# Nanobody replacements against ribosomal protein uL30

The target is large ribosomal subunit protein uL30 from Acidimicrobiales, possibly one domain of it.

Target sequence: MTPARSRSGASADAQAALRVTQVRSSASTKPKHRGTLRALGLRGVGRSRVLPDRPDVRGMIARVPHLVEVTEASAEELASEREKIEAVRATHRAAERRATTPGGTT

Starting nanobody: QVQLQESGGGLVQAGGSLRLSCAASGSISSIAFMGWYRQAPGKQREFVAISFTSVADYAGSVKGRFTISRDNAKNTVYLQMNSLEPEDTAVYYCNVQQGGTQYWGQGTQVTVSA

Predicted structure:
């Protein structure tokens, strides 16, 4: 058993990613299709999301081929999108701590 | 920039089987949608099956009878059609979607006699 982890800078760049763009309106579609678009994070025509290439994501995309386009995205684009999301979450966590801590703002 | 060639259509008796093939030439993304549609006389073209990466989906009327498969190394998609019914009679079209563009084959006739 080898407990060591690879930490070289090359390993994090190997994952494929998918750019999914909504190209047709969900307004006249079945509730299941609207739910699938919502789970993909797509909130209107022209909106895009960079998603990991995972089986659950692939399955959702396959259910709405008539509503979306898919292009390749780089691991770097996925990492950048994840960094932006995490920065927003960290800001929200800090704000919540301030709201629950008496010395929170002046 | 993508050309599609269907093969495998023909005449078969009800209950029989056919296997359609569609070879794509040109540059095909590993994440392209590849699939099959069909059009019966006097009807609109309808969805049959789609392959996206390792995932497949089917129209309800063919689920359990048809199987789509894909060989990415050959840029080829297959449709195995079992338990064929006269209502499956149609021209079957191969479709590839990538980069916001759809590509269509010329179609192959499938005729299922009672």
């Amino acid at each position: 058993m080898t407990p060591a982890r690879s930490r070289s800078g090359a390993s994090a760049d190997a994952q494929a990613a998918l750019r999914v763009t909504q190209v047709r309106s969900s307004a006249s579609t079945k509730p299941k299709h609207r739910g699938t678009l919502r789970a993909l994070g797509l909130r209107g025509v022209g909106r895009s999301r960079v998603l990991p290439d995972r089986p659950d994501v692939r399955g959702m995309i396959a259910r709405v081929p008539h509503l979306v386009e898919v292009t390749e995205a780089s691991a770097e684009e996925l990492a950048s999108e994840r960094e932006k999301i995490e920065a927003v979450r960290a800001t929200h966590r800090a704000a919540e701590r301030r709201a629950t801590t008496p010395g929170g703002t002046t | 920039q993508v050309q599609l060639q269907e093969s495998g259509g023909g005449l078969v008796q009800a209950g029989g089987s056919l296997r359609l093939s569609c070879a794509a030439s040109g540059s095909i993304s590993s994440i392209a949608f590849m699939g099959w549609y069909r059009q019966a006389p006097g009807k609109q073209r309808e969805f049959v099956a789609i392959s996206f990466t390792s995932v497949a989906d089917y129209a309800g009327s063919v689920k359990g009878r048809f199987t789509i498969s894909r060989d990415n190394a050959k840029n080829t998609v297959y449709l195995q059609m079992n338990s064929l019914e006269p209502e499956d009679t149609a021209v079957y079209y191969c479709n590839v979607q990538q980069g916001g563009t759809q590509y269509w084959g010329q179609g192959t006739q499938v005729t299922v006699s009672a």

The site spans helical target residues R58, G59, I61, A62 and R63, strand residues L18 and V68 through E72, and loop residues R24, D53, P65 and H66. Numbering is sequential along each chain, not an antibody scheme.

Nothing here is measured: structures and outcomes alike are computed. Each variant is built on and compared with the incumbent, the best design so far.

## F to A at position 52, D to L at position 57

Binder F52 packs against target R58, I61, A62 and V70, while D57 grazes A62 and R63. Suppose both replacements were present: would this become a poorer binder?

Prediction: Yes, a poorer one. No reliable pose emerges. Losing the ring plausibly hurts, but the two effects cannot be separated.

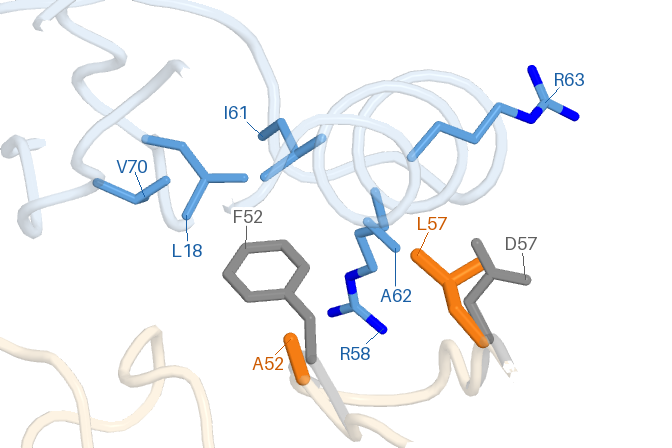
Replacements at 52 and 57, overlaid on the earlier pose near target R58, I61 and R63, with old side chains gray, new ones orange and target residues blue. These views use one predicted model apiece and draw its polar contacts as dashes; a bond that most other predictions lack is treated as absent in the text.

## I to L at position 31

Binder I31, in CDR1, lies against target L18, V70, T71 and E72. Is leucine expected to strengthen or weaken binding?

Prediction: Strengthen it, and this variant becomes the incumbent. Leucine keeps the same partners, while binder V55 loses target G59. Its different branching may fit the strand better, though the contacts do not show why.

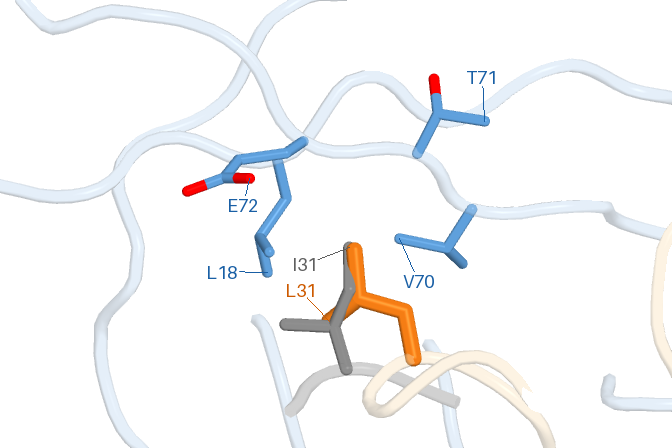
I to L at position 31, beside target L18, V70, T71 and E72.

## F to K at position 52

In CDR2, binder F52 now rests on target R58, I61 and V70. Would swapping in lysine be an upgrade for binding?

Prediction: No, a large downgrade, with no dependable pose. A flexible positive side chain probably suits neither the hydrophobic patch nor the neighboring arginine.

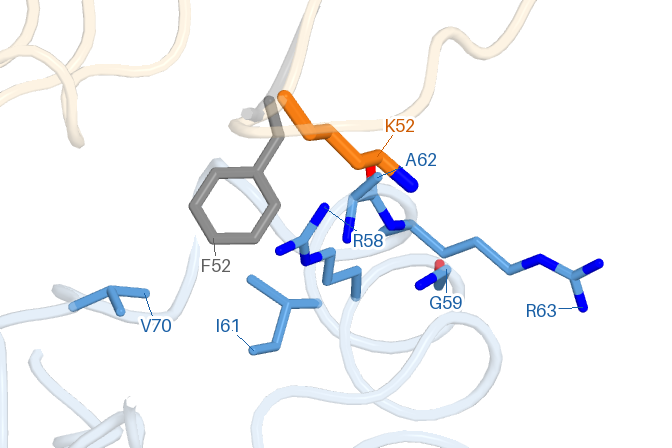
K52 overlaid on the earlier pose, near target R58, I61 and V70.

## F to L at position 52, Q to R at position 102

Binder F52 covers that same patch, and Q102, in CDR3, has no lasting target contact. What is the likely effect of this pair?

Prediction: Likely a large loss in binding. The pose is uncertain. Leucine may be unable to stand in for a flat ring, although this variant alone cannot clear R102.

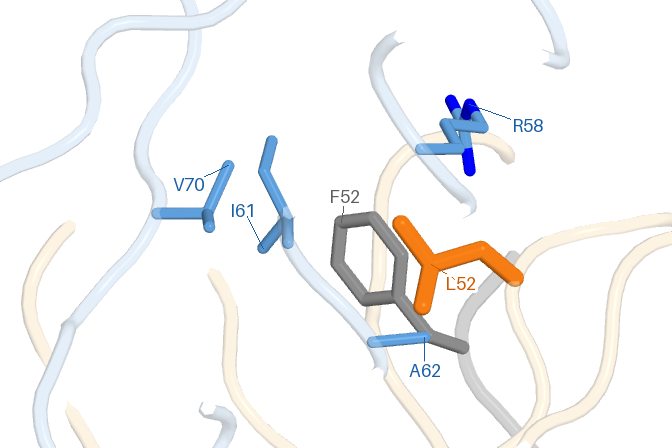
F to L at position 52, near target R58, I61, A62 and V70.

## I to V at position 50, T to I at position 101

Binder I50 only brushes target A62, and T101 makes no stable contact. Do these replacements reduce predicted affinity?

Prediction: No, they raise it, and both carry forward. V50 settles against target P65, while I101 stays out of steady contact. The smaller valine may fit better, but neither replacement is tested alone.

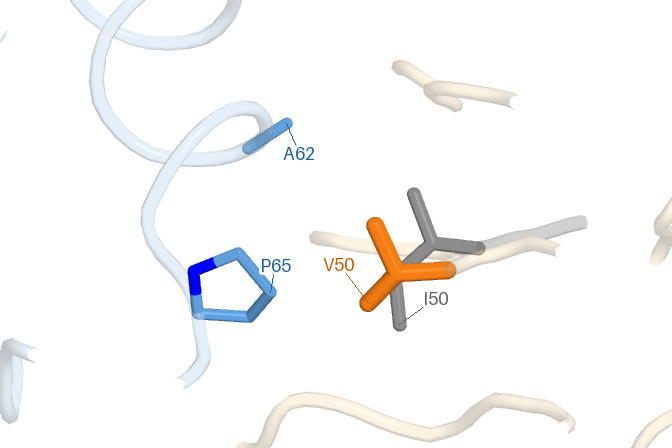
I to V at position 50, with target A62 and P65.

## T to M at position 53, D to E at position 57

Binder T53 packs against and hydrogen-bonds to target R58, while D57 touches target A62. Is this pair likely to strengthen binding?

Prediction: Yes, likely, and both join the incumbent. M53 contacts target L18 and R58, with a backbone hydrogen bond to R58. E57 touches A62 and R63, forming a salt bridge with the latter. Longer reach may help at either position, despite binder L31 losing L18 and binder S54 losing its hydrogen bond to R58.

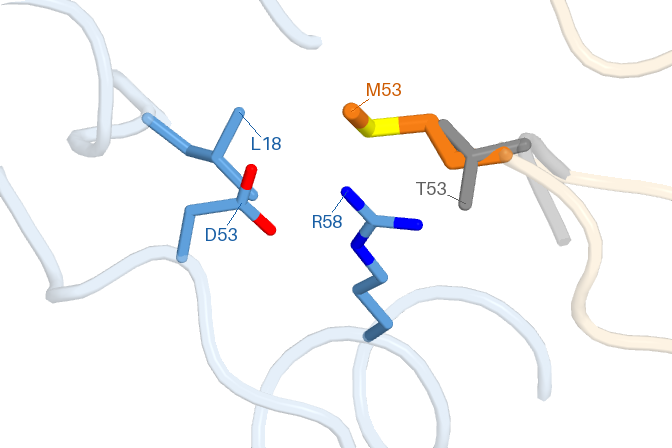
T to M at position 53, with target L18, D53 and R58.

## F to S at position 33

Binder F33, in CDR1, sits against target I61, P65, V68 and V70. With serine there, would this become a poorer binder?

Prediction: Yes, a much poorer one. S33 merely skims P65, presumably leaving this hydrophobic surface uncovered.

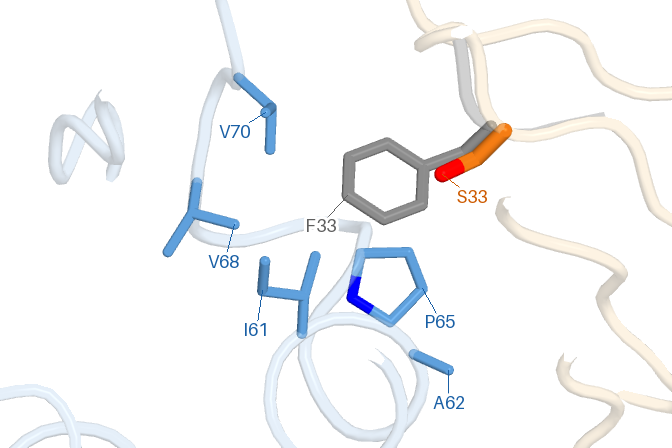
F to S at position 33, facing target I61, P65, V68 and V70.

## L to I at position 31, Q to V at position 97

Binder L31 contacts target V70, T71 and E72, while Q97, in CDR3, lightly touches P65 and H66. Is this variant expected to strengthen or weaken binding?

Prediction: Weaken it. I31 keeps those partners, but V97 has no steady contact. Binder V55 gains target A62, and binder G100 loses its backbone hydrogen bond to target E69. The result fits the earlier preference for leucine, though V97 may contribute.

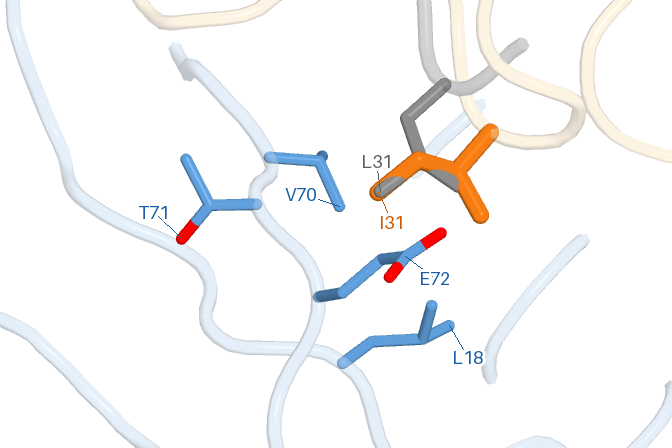
L to I at position 31, beside target V70, T71 and E72.

## F to Y at position 33, Q to H at position 97

Binder F33 covers target I61, P65, V68 and V70, with Q97 at the edge of P65 and H66. Would swapping in this pair be an upgrade for binding?

Prediction: No, a downgrade. Y33 and H97 hydrogen-bond to the backbones of target I61 and P65 respectively. Binder L31 gains target Q15, and binder F52 and V55 gain A62. Yet Y33 loses V70, hinting that the new bonds do not repay disturbed packing.

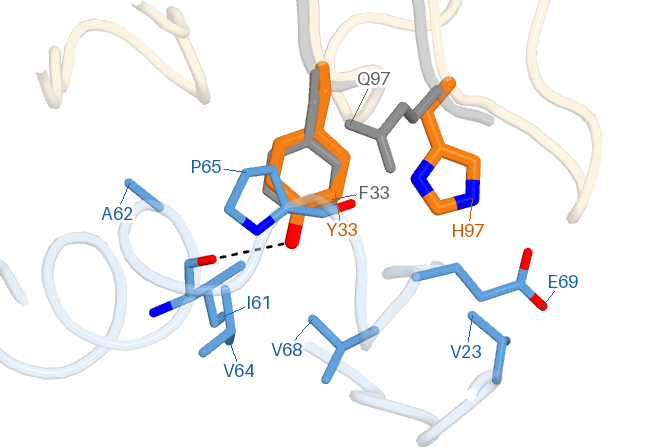
Replacements at 33 and 97, near target I61, P65 and V68.

## F to Y at position 33

Binder F33 has the same four hydrophobic partners. What is the likely effect of tyrosine alone?

Prediction: Likely a large loss in binding. Y33 bonds to the target I61 backbone and retains I61 and P65, but loses V68 and V70. Binder F52 gains A62, while V50 loses P65. The hydroxyl probably displaces the ring, and H97 appears to soften the damage in the previous variant.

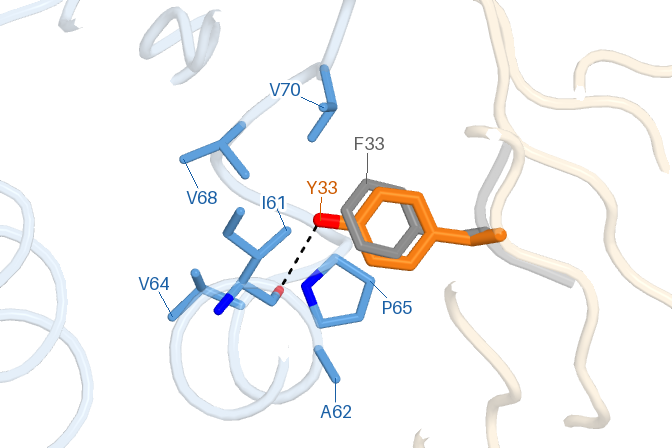
F to Y at position 33, among target I61, P65, V68 and V70.

## G to S at position 100

The backbone of binder G100, in CDR3, hydrogen-bonds to target E69. Does serine reduce predicted affinity?

Prediction: Yes, it reduces it. S100 only grazes E69, and binder F33 loses target V68. Glycine may allow a backbone shape that serine disfavors.

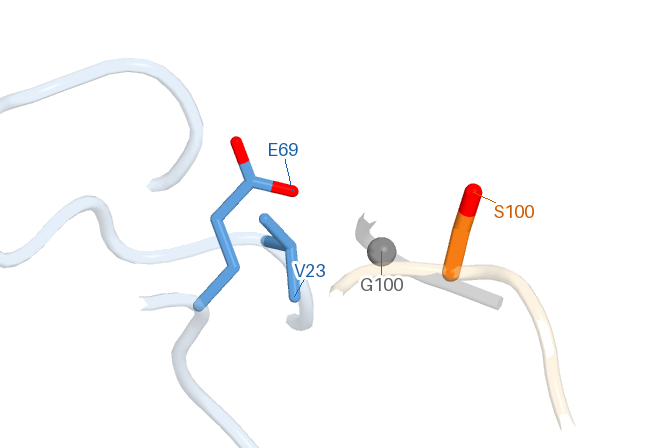
G to S at position 100, with target V23 and E69.

## Q to R at position 102

Binder Q102 now brushes target R24 and H66. Is arginine likely to strengthen binding?

Prediction: No, it is probably neutral, so the incumbent stays. R102 approaches the like-charged target R24 at little apparent cost. This points to leucine at 52 as the cause of that earlier pair's loss, albeit on a different background.

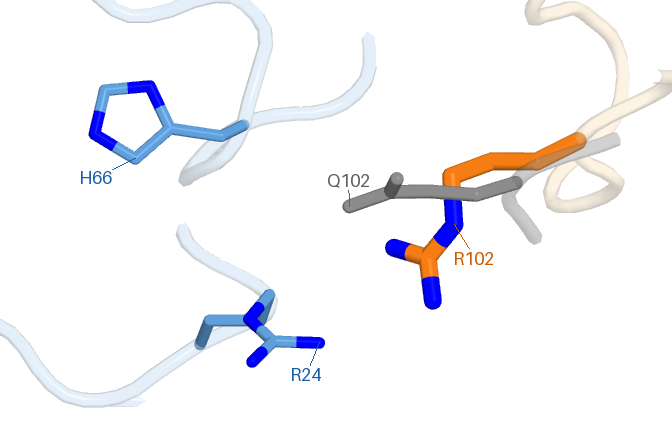
Q to R at position 102, near target R24 and H66.

## F to L at position 33, F to Y at position 52

Binder F33 and F52 share target I61 and V70. With both replaced, would this become a poorer binder?

Prediction: Yes, far poorer, with no trustworthy pose. Removing one ring or adding a hydroxyl to the other could disrupt their shared packing.

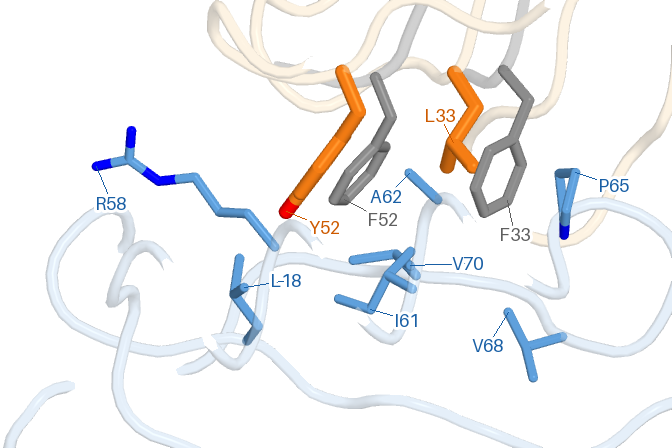
Replacements at 33 and 52, around target R58, I61, P65 and V70.

## V to D at position 55

Binder V55, in CDR2, leans on target R58. Is aspartate expected to strengthen or weaken binding?

Prediction: Weaken it greatly. D55 still touches R58 but forms no salt bridge, and binder M53 loses its backbone bond to that arginine. The carboxylate may shed water without gaining a well-placed partner.

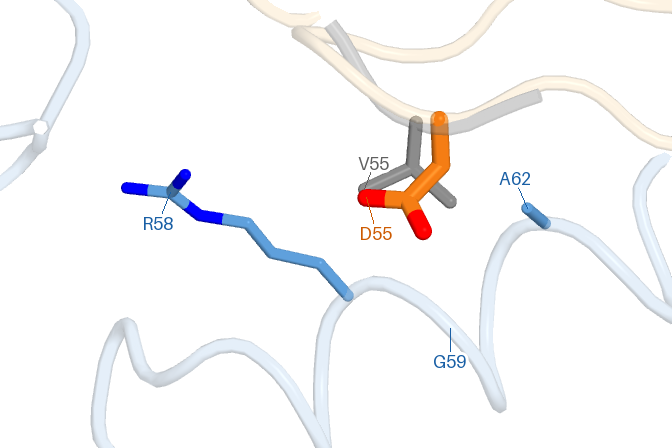
V to D at position 55, beside target R58, G59 and A62.

## M to W at position 53, Q to E at position 102

Binder M53 lies against target L18 and R58, while Q102 skims R24 and H66. Would swapping in this pair be an upgrade for binding?

Prediction: No, a steep downgrade. The model finds no convincing pose. Tryptophan may be too bulky, though E102 is not tested separately.

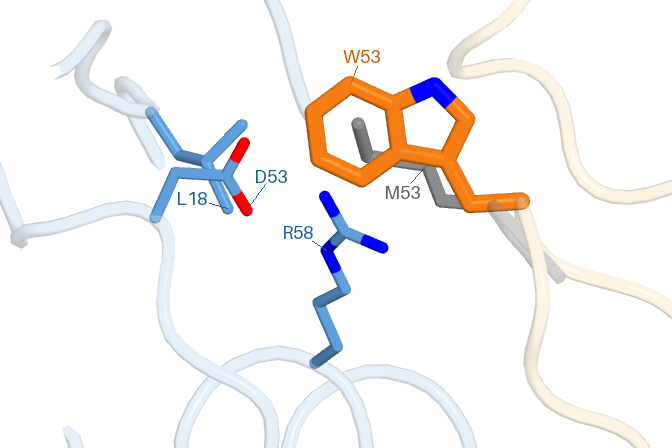
M to W at position 53, with target L18, D53 and R58.

## L to R at position 31, F to I at position 52

Binder L31 meets target V70 through E72, and F52 meets R58, I61 and V70. What is the likely effect of these replacements?

Prediction: Likely a large loss in binding, with the pose unresolved. Every variant lacking F52 fares badly, so the missing ring is a suspect, but R31 may also hurt.

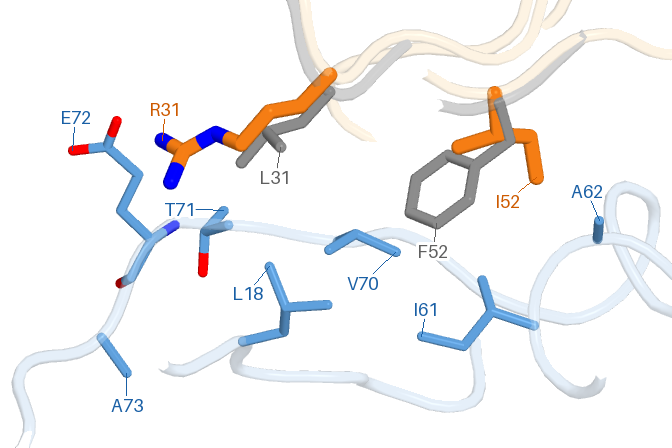
R31 and I52 overlaid on the earlier pose, near target I61, V70 and E72.

## L to G at position 31, M to S at position 53

Binder L31 rests on the target's V70 strand, and M53 on target L18 and R58. Do these replacements reduce predicted affinity?

Prediction: Yes, sharply, and no credible pose remains. Shrinking both side chains probably removes too much packing, though their shares are unknown.

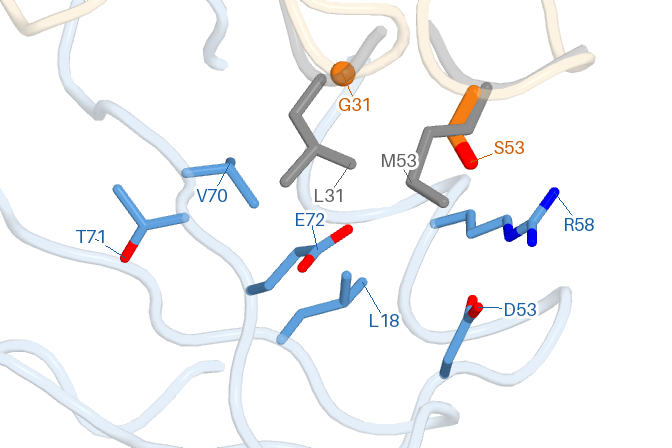
Replacements at 31 and 53, near target L18, R58, V70 and E72.

## What the target wants

The best design carries L31, V50, M53, E57 and I101. It is predicted to bind far better than the start, with a moderately confident interface.

Final sequence: QVQLQESGGGLVQAGGSLRLSCAASGSISSLAFMGWYRQAPGKQREFVAVSFMSVAEYAGSVKGRFTISRDNAKNTVYLQMNSLEPEDTAVYYCNVQQGGIQYWGQGTQVTVSA

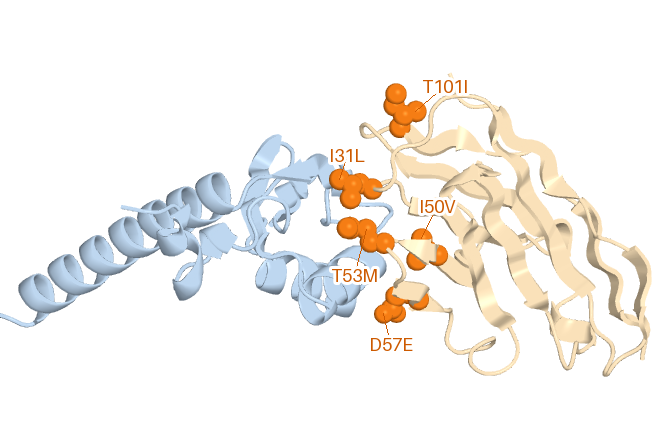
The final complex, with the target pale blue, the binder pale orange and side chains that differ from the start as orange spheres.

The predictions favor phenylalanines at binder positions 33 and 52, covering the hydrophobic surface around target I61 and V70. They favor leucine at 31 along the strand, valine at 55 against target R58, and glycine at 100 for its backbone bond to target E69.

Supported only in pairs are a small hydrophobic valine at 50 (with I101), and a flexible methionine at 53 with a glutamate at 57 that reaches target R63. Position 102 tolerates arginine.

The predictions argue against shrinking either phenylalanine or making it polar, placing aspartate at 55, and trading hydrophobic packing for extra hydrogen bonds.